User: How can a nanobody cover a mostly nonpolar helical surface while accommodating the charged side chains around it? That is the problem at this site on an ABM domain-containing protein from Actinomycetota.

Target: MKVGMIAHHYPHASHRKEFVARVHQVAEVFRSTPGCLSAECWQTDDAVTSIVQWESEEAFAASLVAVQAAGLDLAYDEREVRPREIIRLTAA

Starting nanobody: QLQLVESGGGLVQAGGSMRLSCAASGTITDYFMGWHRQAPGKQRELVAKIFETAIYYDDSVKGRFTISRDNTKNTVYLQMNSLKVEDTAVYYCAAFDTRTMDGDYWGQGTQVTVSS

This is the structural model for those sequences.
């Protein structure tokens, strides 16, 4: 069953460019894994946003394994003004 | 926050079997649970992960190890069969909260030693 994710990051203005680059790096890793249907990076006035779709929960799991193997920094710390928002989606 | 305690490690002969357990201090249903291992002088490496029905195994253990979980007991298991000397390592339970995605929680580890 198809699954998705919307992730909003709220970086300090001084770190926005860094976060834009980070979400593009993560999206590229997601797109390289089997069953990732799309991974797109977007912005709002205060958020850097990822929108991702997978063909299955197994494809989602494979993407997370790949991101962890790539050693990308996912930690929440003082570079963000408030906690990120992760919205997990299932097909209606 | 989520605390993980591994158990079941020890000494076993090559070709033997062993079952590891990871008891969590709370509900694990929304966590991407897994087992990693670290052999002497090597970096920690992924062994297996489980989330819902999705399961991943490293190629080196596929067909010999089985990850499973019991949500009612907040426990994850690693059944290890056909053990090899190369499987000797400290085995760590890990939990990744899929609702926040802000890093892994780790147990203290349990030693597995496979003798020839």
């Amino acid at each position: 069953m198809k699954v998705g994710m919307i992730a909003h990051h709220y970086p300090h203005a001084s770190h926005r460019k860094e976060f834009v680059a980070r979400v593009h790096q993560v999206a590229e890793v997601f797109r390289s894994t089997p069953g990732c249907l799309s991974a797109e990076c977007w912005q709002t006035d205060d958020a850097v946003t990822s929108i991702v779709q997978w063909e299955s929960e197994e494809a989602f799991a494979a993407s997370l394994v790949a991101v962890q193997a790539a050693g990308l920094d996912l930690a929440y710390d003082e570079r963000e003004v408030r906690p990120r928002e992760i919205i997990r989606l299932t097909a209606a | 926050q989520l605390q993980l305690v591994e158990s079941g490690g020890g000494l076993v002969q090559a070709g033997g079997s062993m079952r590891l357990s990871c008891a969590a201090s709370g509900t694990i249903t929304d966590y991407f649970m897994g087992w990693h291992r670290q052999a002497p002088g090597k970096q920690r490496e992924l062994v297996a992960k489980i989330f819902e029905t999705a399961i991943y195994y490293d190629d080196s253990v596929k067909g010999r190890f089985t990850i499973s979980r019991d949500n009612t007991k907040n426990t994850v298991y690693l059944q290890m069969n056909s053990l090899k000397v190369e499987d000797t390592a400290v085995y760590y339970c890990a939990a990744f909260d899929t609702r926040t995605m802000d890093g892994d929680y780790w147990g203290q580890g349990t030693q597995v030693t496979v003798s020839s």

Expert: It takes a fit in both shape and chemistry. All structures and effects on binding here are computed, not measured. Numbering is sequential along each chain, with no antibody scheme. Each mutant is made from, and compared with, the best binder so far, called the reference.

User: Should I prioritize Glu52Arg, in CDR2?

Expert: Yes, predicted binding rises, and this mutant becomes the reference. The binder's Glu52 lies against the target's Glu57, putting two negative charges together. Arginine forms a salt bridge there instead. Trading repulsion for attraction probably outweighs its proximity to the target's positively charged Arg88.

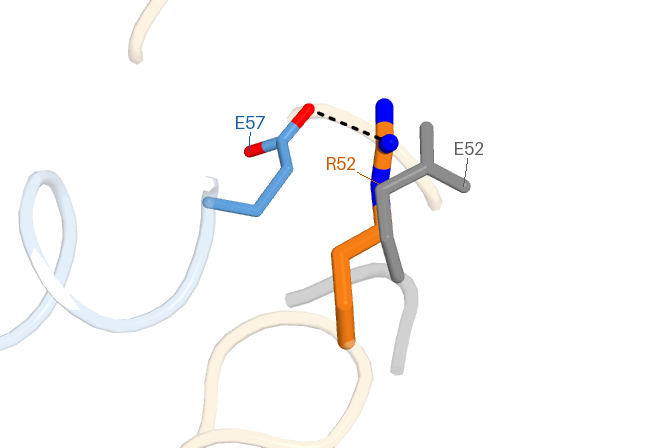
Glu52Arg beside target Glu57, with the old side chain gray, the new one orange and target residues blue. Here and below, any dashes link polar atoms that lie close in one sampled model; the text goes by what most predictions agree on, which may be fewer bonds.

User: Is Met101Gln with Asp104Ser, both in CDR3, a downgrade?

Expert: Yes, a large predicted downgrade. Met101 nestles among the target's Met5, Phe60, Leu64 and Ile86 and makes a backbone hydrogen bond to its Arg84, while Asp104 only grazes target Gln68. The mutant cannot be placed reliably. A polar amide may suit that nonpolar patch poorly, though the two mutations are not separated.

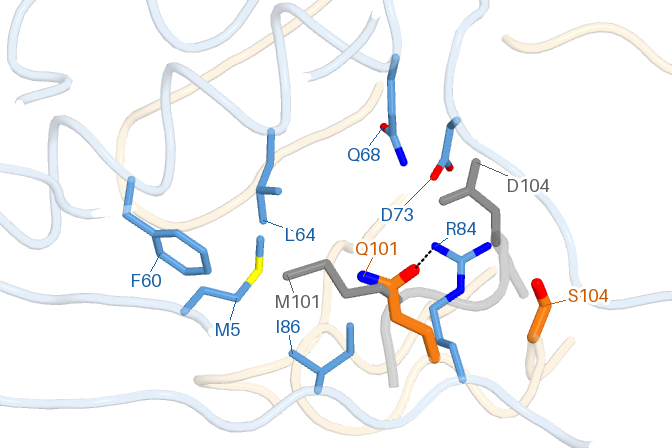
Met101Gln and Asp104Ser, with target Met5, Phe60, Leu64, Gln68 and Ile86.

User: Does Phe32Gly, in CDR1, make a better or a worse binder?

Expert: A far better one, by prediction, and it is carried forward. Phenylalanine touches the target's Ala61, Leu64 and Val65, whereas glycine has no lasting contact. Elsewhere, binder Leu46, Phe51 and Ala54 gain contacts with target Ala69, Leu64 and Ala61, respectively, while some others disappear, including binder Thr98's hydrogen bond to target Arg88. The bulky ring may keep its neighbors from settling against the helix.

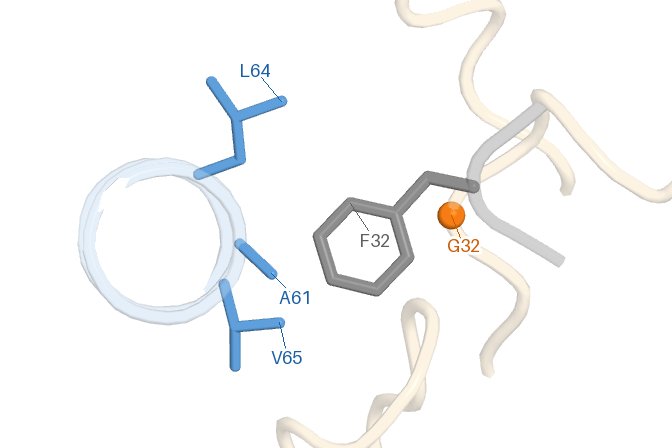
Phe32Gly, with target Ala61, Leu64 and Val65.

User: What is the effect of Phe96Trp, in CDR3?

Expert: Neutral, as predicted, so the reference stays. Phenylalanine rests against the target's Gln68 and Leu74, and tryptophan against its Gln68 and Leu64. The larger ring exchanges one leucine for another with no apparent net benefit.

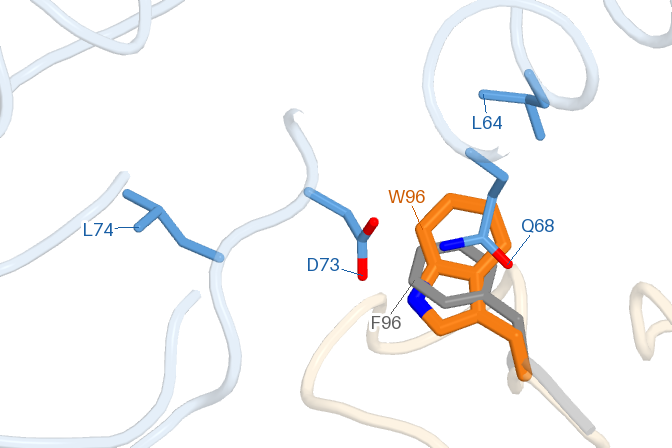
Phe96Trp, with target Leu64, Gln68, Asp73 and Leu74.

User: Does Lys49Leu, in CDR2, deserve priority?

Expert: Not particularly; predicted binding is about the same, and lysine stays. It already leans on the target's Val65 and Gln68. Leucine keeps both and adds target Ala69, but binder Tyr56 loses that same alanine, so gains and losses may cancel.

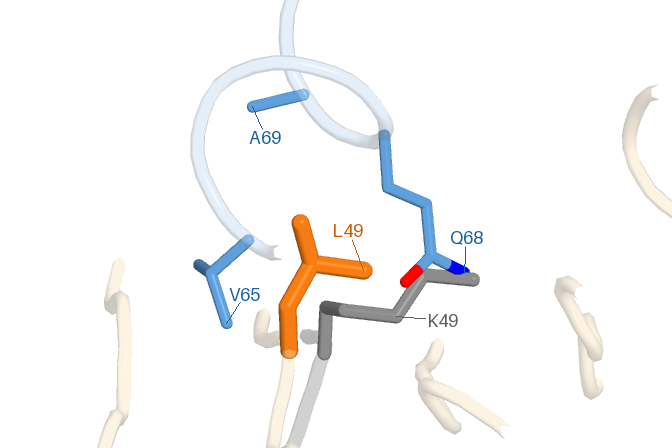
Lys49Leu, with target Val65, Gln68 and Ala69.

User: Should Met101Leu with Asp104Tyr count as a downgrade?

Expert: Yes, binding is expected to weaken. Leucine retains methionine's contacts except target Phe60. Tyrosine, replacing a scarcely engaged aspartate, touches and hydrogen-bonds to target Asp73, while binder Phe96 loses target Leu74. The new bond may not repay the lost nonpolar packing, but neither mutation can be blamed alone.

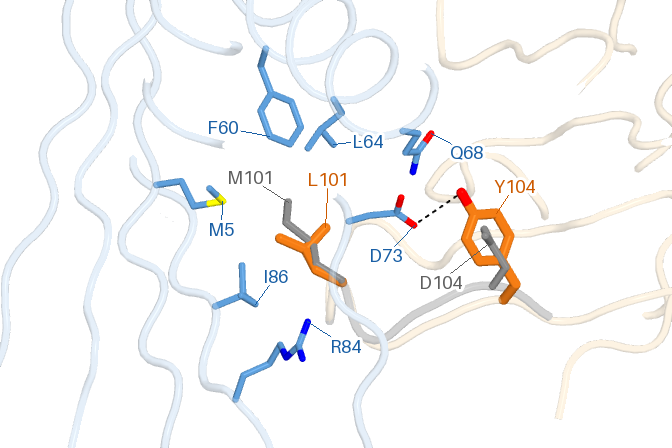
Met101Leu and Asp104Tyr, with target Met5, Phe60, Leu64, Asp73 and Ile86.

User: Is the binder better or worse with Phe96Ile?

Expert: Far worse in the predictions. Isoleucine loses the ring's contact with target Leu74 and only brushes target Gln68. Binder Met101 also loses the target's Met5 and Phe60. A side chain that branches next to the backbone may disturb how CDR3 sits.

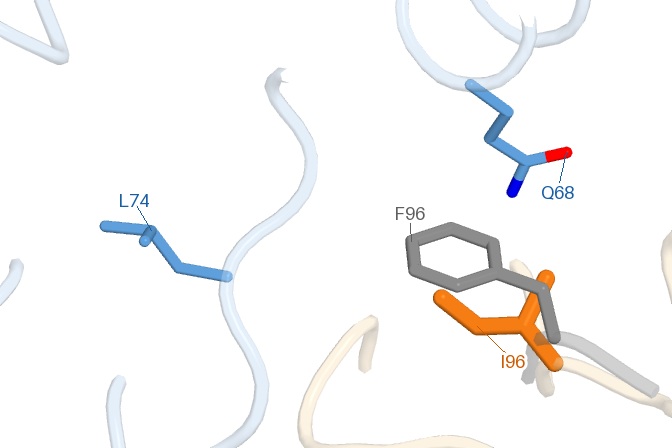
Phe96Ile, with target Gln68 and Leu74.

User: What is the effect of Arg52Trp together with Gly103Met?

Expert: Strongly negative, as computed. In the reference, Arg52 pairs with target Glu57 and touches target Ala61, while Gly103 in CDR3 skims the target's Leu74 and Ala75. No dependable bound arrangement emerges for the mutant. Added bulk at either position could be responsible.

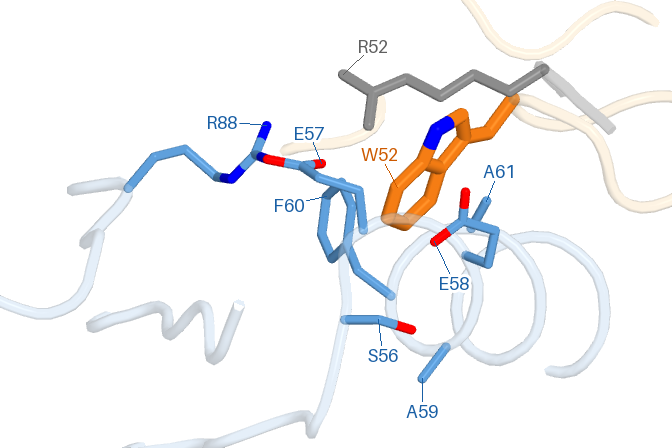
Arg52Trp, with the mutant laid onto the earlier design's pose, near target Glu57, Ala61 and Arg88.

User: Should I prioritize Phe96Ile with Thr100Ser?

Expert: No, predicted binding falls sharply. The mutant has no trustworthy placement, so its contacts are unknown. It removes the ring that meets the target's Gln68 and Leu74 and trims a CDR3 threonine near its Arg84 and Ile86. Phe96Ile alone is already costly, so this says little about serine.

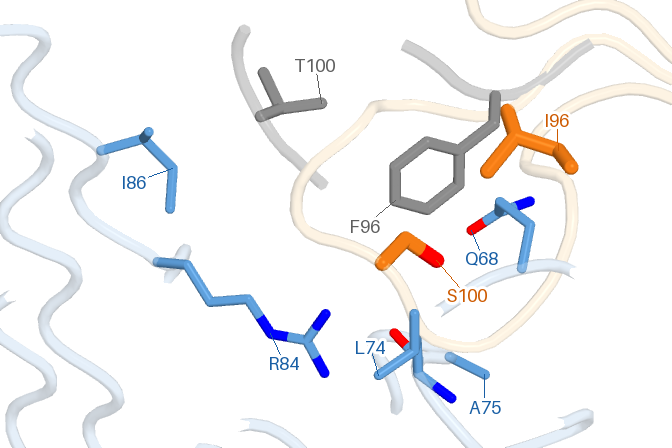
Phe96Ile and Thr100Ser, laid onto the earlier design's pose, with target Gln68, Leu74, Arg84 and Ile86.

User: Is Thr100Trp a step down from the reference?

Expert: Yes, a steep predicted drop. Both threonine and tryptophan make only glancing contact with the target's Arg84 and Ile86, so the ring adds no real packing. Meanwhile, the hydrogen bond between the backbones of binder Asp102 and target Tyr76 disappears, suggesting that the bulk unsettles the loop.

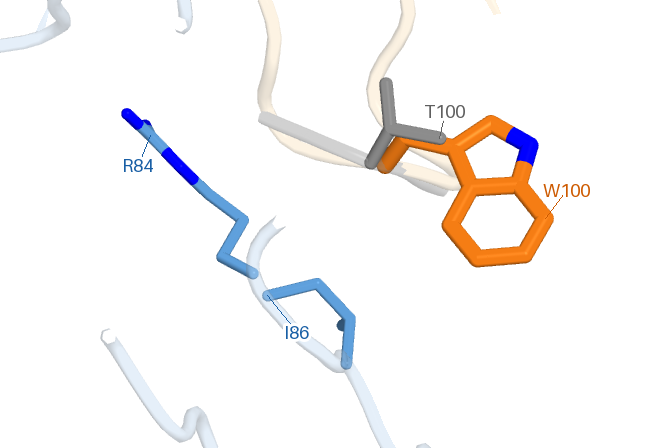
Thr100Trp, with target Arg84 and Ile86.

User: Do Phe96Thr and Asp102Val together improve or worsen the binder?

Expert: They are predicted to worsen it greatly. Threonine trades the ring's packing for a hydrogen bond to target Gln68. Valine keeps the backbone bond to target Tyr76 and also rests against that residue. Binder Met101 loses the target's Met5 and Phe60, as with Phe96Ile. Threonine branches like isoleucine, which suggests a shared cause, although valine may contribute.

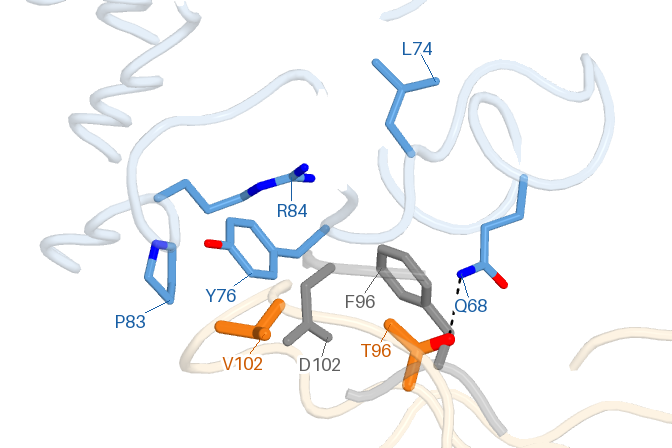
Phe96Thr and Asp102Val, with target Gln68, Leu74, Tyr76 and Arg84.

User: Briefly, what does Phe51Pro, in CDR2, do to binding?

Expert: The predicted effect is strongly negative. Phe51 covers the target's Phe60, Ala61 and Leu64, and with proline the binder finds no convincing position. Proline both removes the aromatic surface and constrains the backbone, and either could matter.

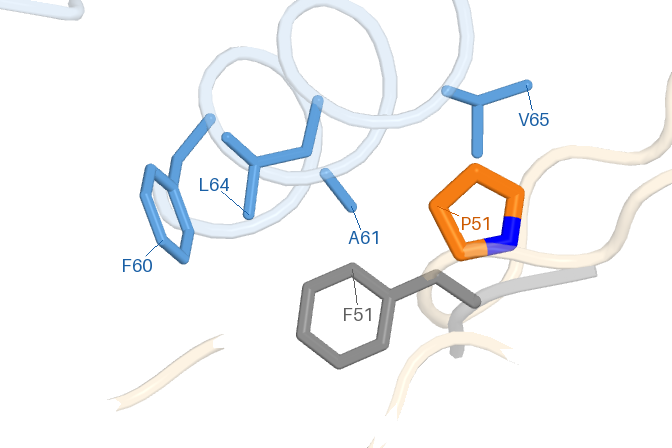
Phe51Pro, laid onto the earlier design's pose, with target Phe60, Ala61, Leu64 and Val65.

User: Is there reason to prioritize Thr53Gly with Phe96Asn?

Expert: No particular reason; expected binding is comparable, and the reference stands. Thr53 in CDR2 hardly reaches target Glu58, and glycine has no stable partner. Asparagine replaces the ring's packing with a hydrogen bond to target Gln68, and binder Met101 keeps its contacts. Position 96 can therefore do without a ring, at least alongside Thr53Gly. Asparagine also lacks a branch next to the backbone, which fits the branching explanation.

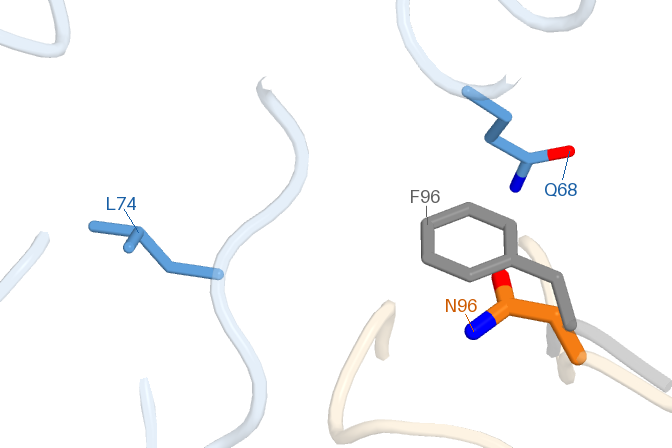
Phe96Asn, with target Gln68 and Leu74.

User: Would Arg52Tyr be a downgrade?

Expert: Yes, a large one by prediction. Tyrosine lies against the target's Glu57 and Ala61 but cannot form arginine's salt bridge. The lost charge or a poorly accommodated rigid ring might be the cause; these contacts alone cannot distinguish them.

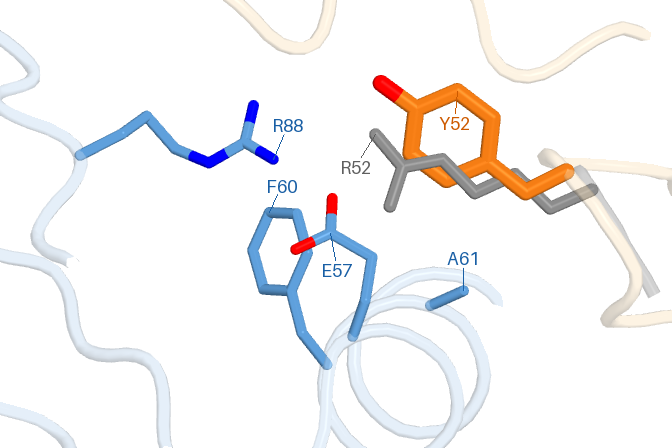
Arg52Tyr, with target Glu57, Phe60, Ala61 and Arg88.

User: Does Arg52Met with Arg99Asn give a better or a worse binder?

Expert: Neither; modelled binding stays comparable, and the pair is not kept. Methionine gives up the salt bridge but touches the target's Glu57, Glu58 and Ala61. In CDR3, Arg99 only skirts target Ile86, whereas asparagine hydrogen-bonds to target Arg88. Either methionine is an adequate substitute or asparagine compensates for it.

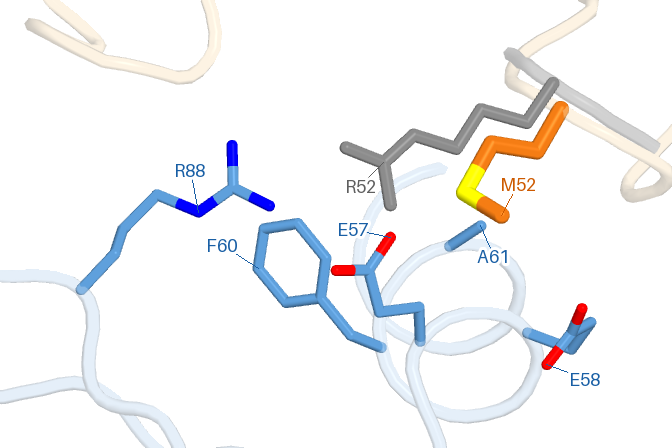
Arg52Met, with target Glu57, Glu58, Ala61 and Arg88.

User: What is the effect of Arg52Met alone?

Expert: Neutral, as computed, so arginine stays. Methionine contacts the target's Glu57 and Ala61 and needs no help from Arg99Asn. The salt bridge thus looks dispensable. A flexible chain without negative charge seems to be what suits position 52, which would account for both glutamate and the aromatic rings faring worse.

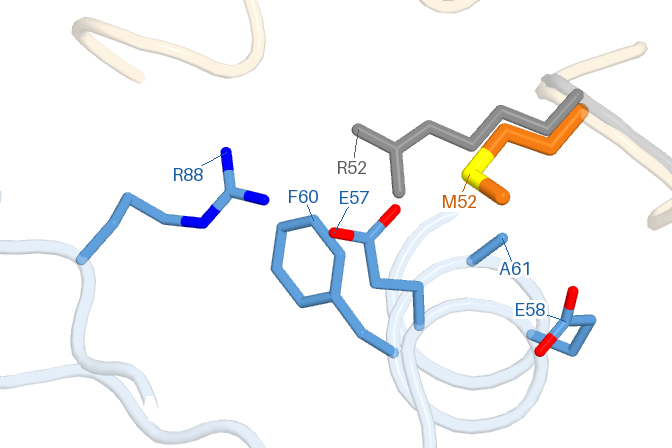
Arg52Met, with target Glu57, Phe60, Ala61 and Arg88.

User: Should I prioritize Gly32Val with Lys49Val?

Expert: Yes, predicted binding rises, and this mutant becomes the reference. Where glycine has no consistent partner, Val32 meets the target's Leu64 and Gln68. Val49 preserves lysine's contacts with the target's Val65 and Gln68, without the charge. Compact nonpolar groups plausibly fit this helix without crowding it, though neither mutation earns the credit alone. Binder Met101 loses target Phe60, so that contact appears expendable.

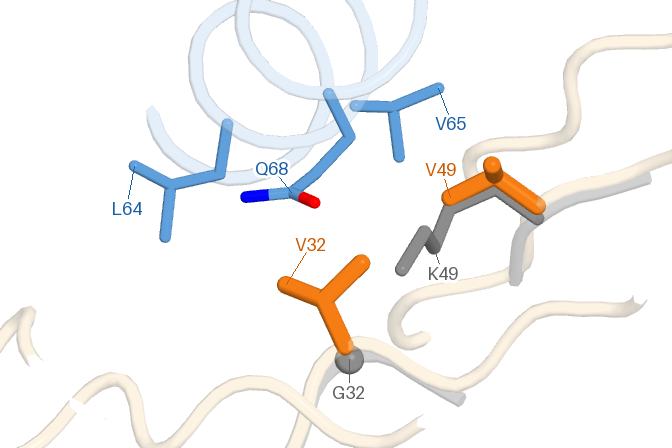
Gly32Val and Lys49Val, with target Leu64, Val65 and Gln68.

User: Is Phe51Gln a downgrade from that reference?

Expert: Yes, a major predicted downgrade. Glutamine keeps target Phe60 and hydrogen-bonds to target Glu57, but loses the ring's contacts with the target's Ala61 and Leu64. The binder shifts, and its Val32 and Val49 both leave target Gln68. Together with the proline result, this suggests that the ring anchors the binder's position.

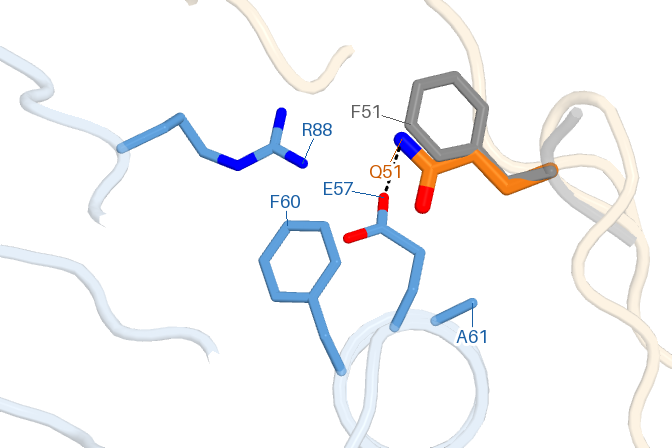
Phe51Gln, with the old binder laid onto the new pose, near target Glu57, Phe60, Ala61 and Arg88.

User: Which design is best overall?

Expert: The one carrying Phe32Val, Lys49Val and Glu52Arg relative to the start. It is predicted to bind far better than the starting nanobody, with a confidently modelled interface.

Final sequence: QLQLVESGGGLVQAGGSMRLSCAASGTITDYVMGWHRQAPGKQRELVAVIFRTAIYYDDSVKGRFTISRDNTKNTVYLQMNSLKVEDTAVYYCAAFDTRTMDGDYWGQGTQVTVSS

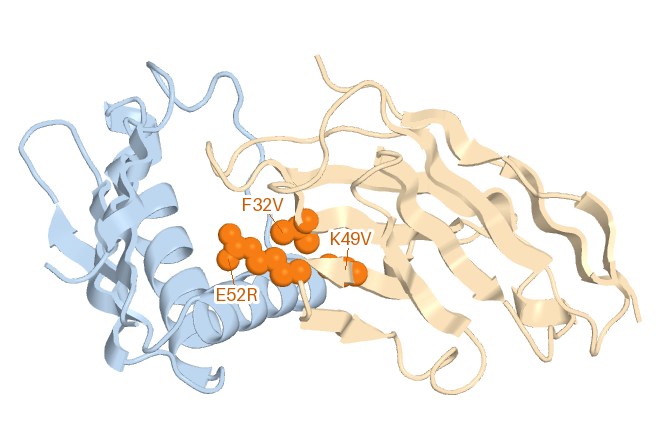
The whole final complex, with the target pale blue, the binder pale orange and side chains that differ from the start as orange spheres.

User: What does this target want from a binder?

Expert: The predictions favor a nonpolar core, with binder Phe51 against the target's Phe60, Ala61 and Leu64, and binder Met101 against the target's Met5, Leu64 and Ile86. Paired valines at binder positions 32 and 49 extend that cover along the helix, supported by the binder's Leu46, Ala54 and Tyr56. Beside target Glu57, binder position 52 does best with flexible arginine or methionine. Near target Gln68, binder position 96 accepts phenylalanine or tryptophan, or asparagine alongside Thr53Gly.

In the binder, the predictions disfavor phenylalanine at 32, negative charge or aromatic bulk at 52, branching next to the backbone at 96, and tryptophan at 100. They also favor leaving Phe51 and Met101 in place, though the evidence for methionine comes only from double mutants. A new hydrogen bond is not expected to make up for disrupting that core.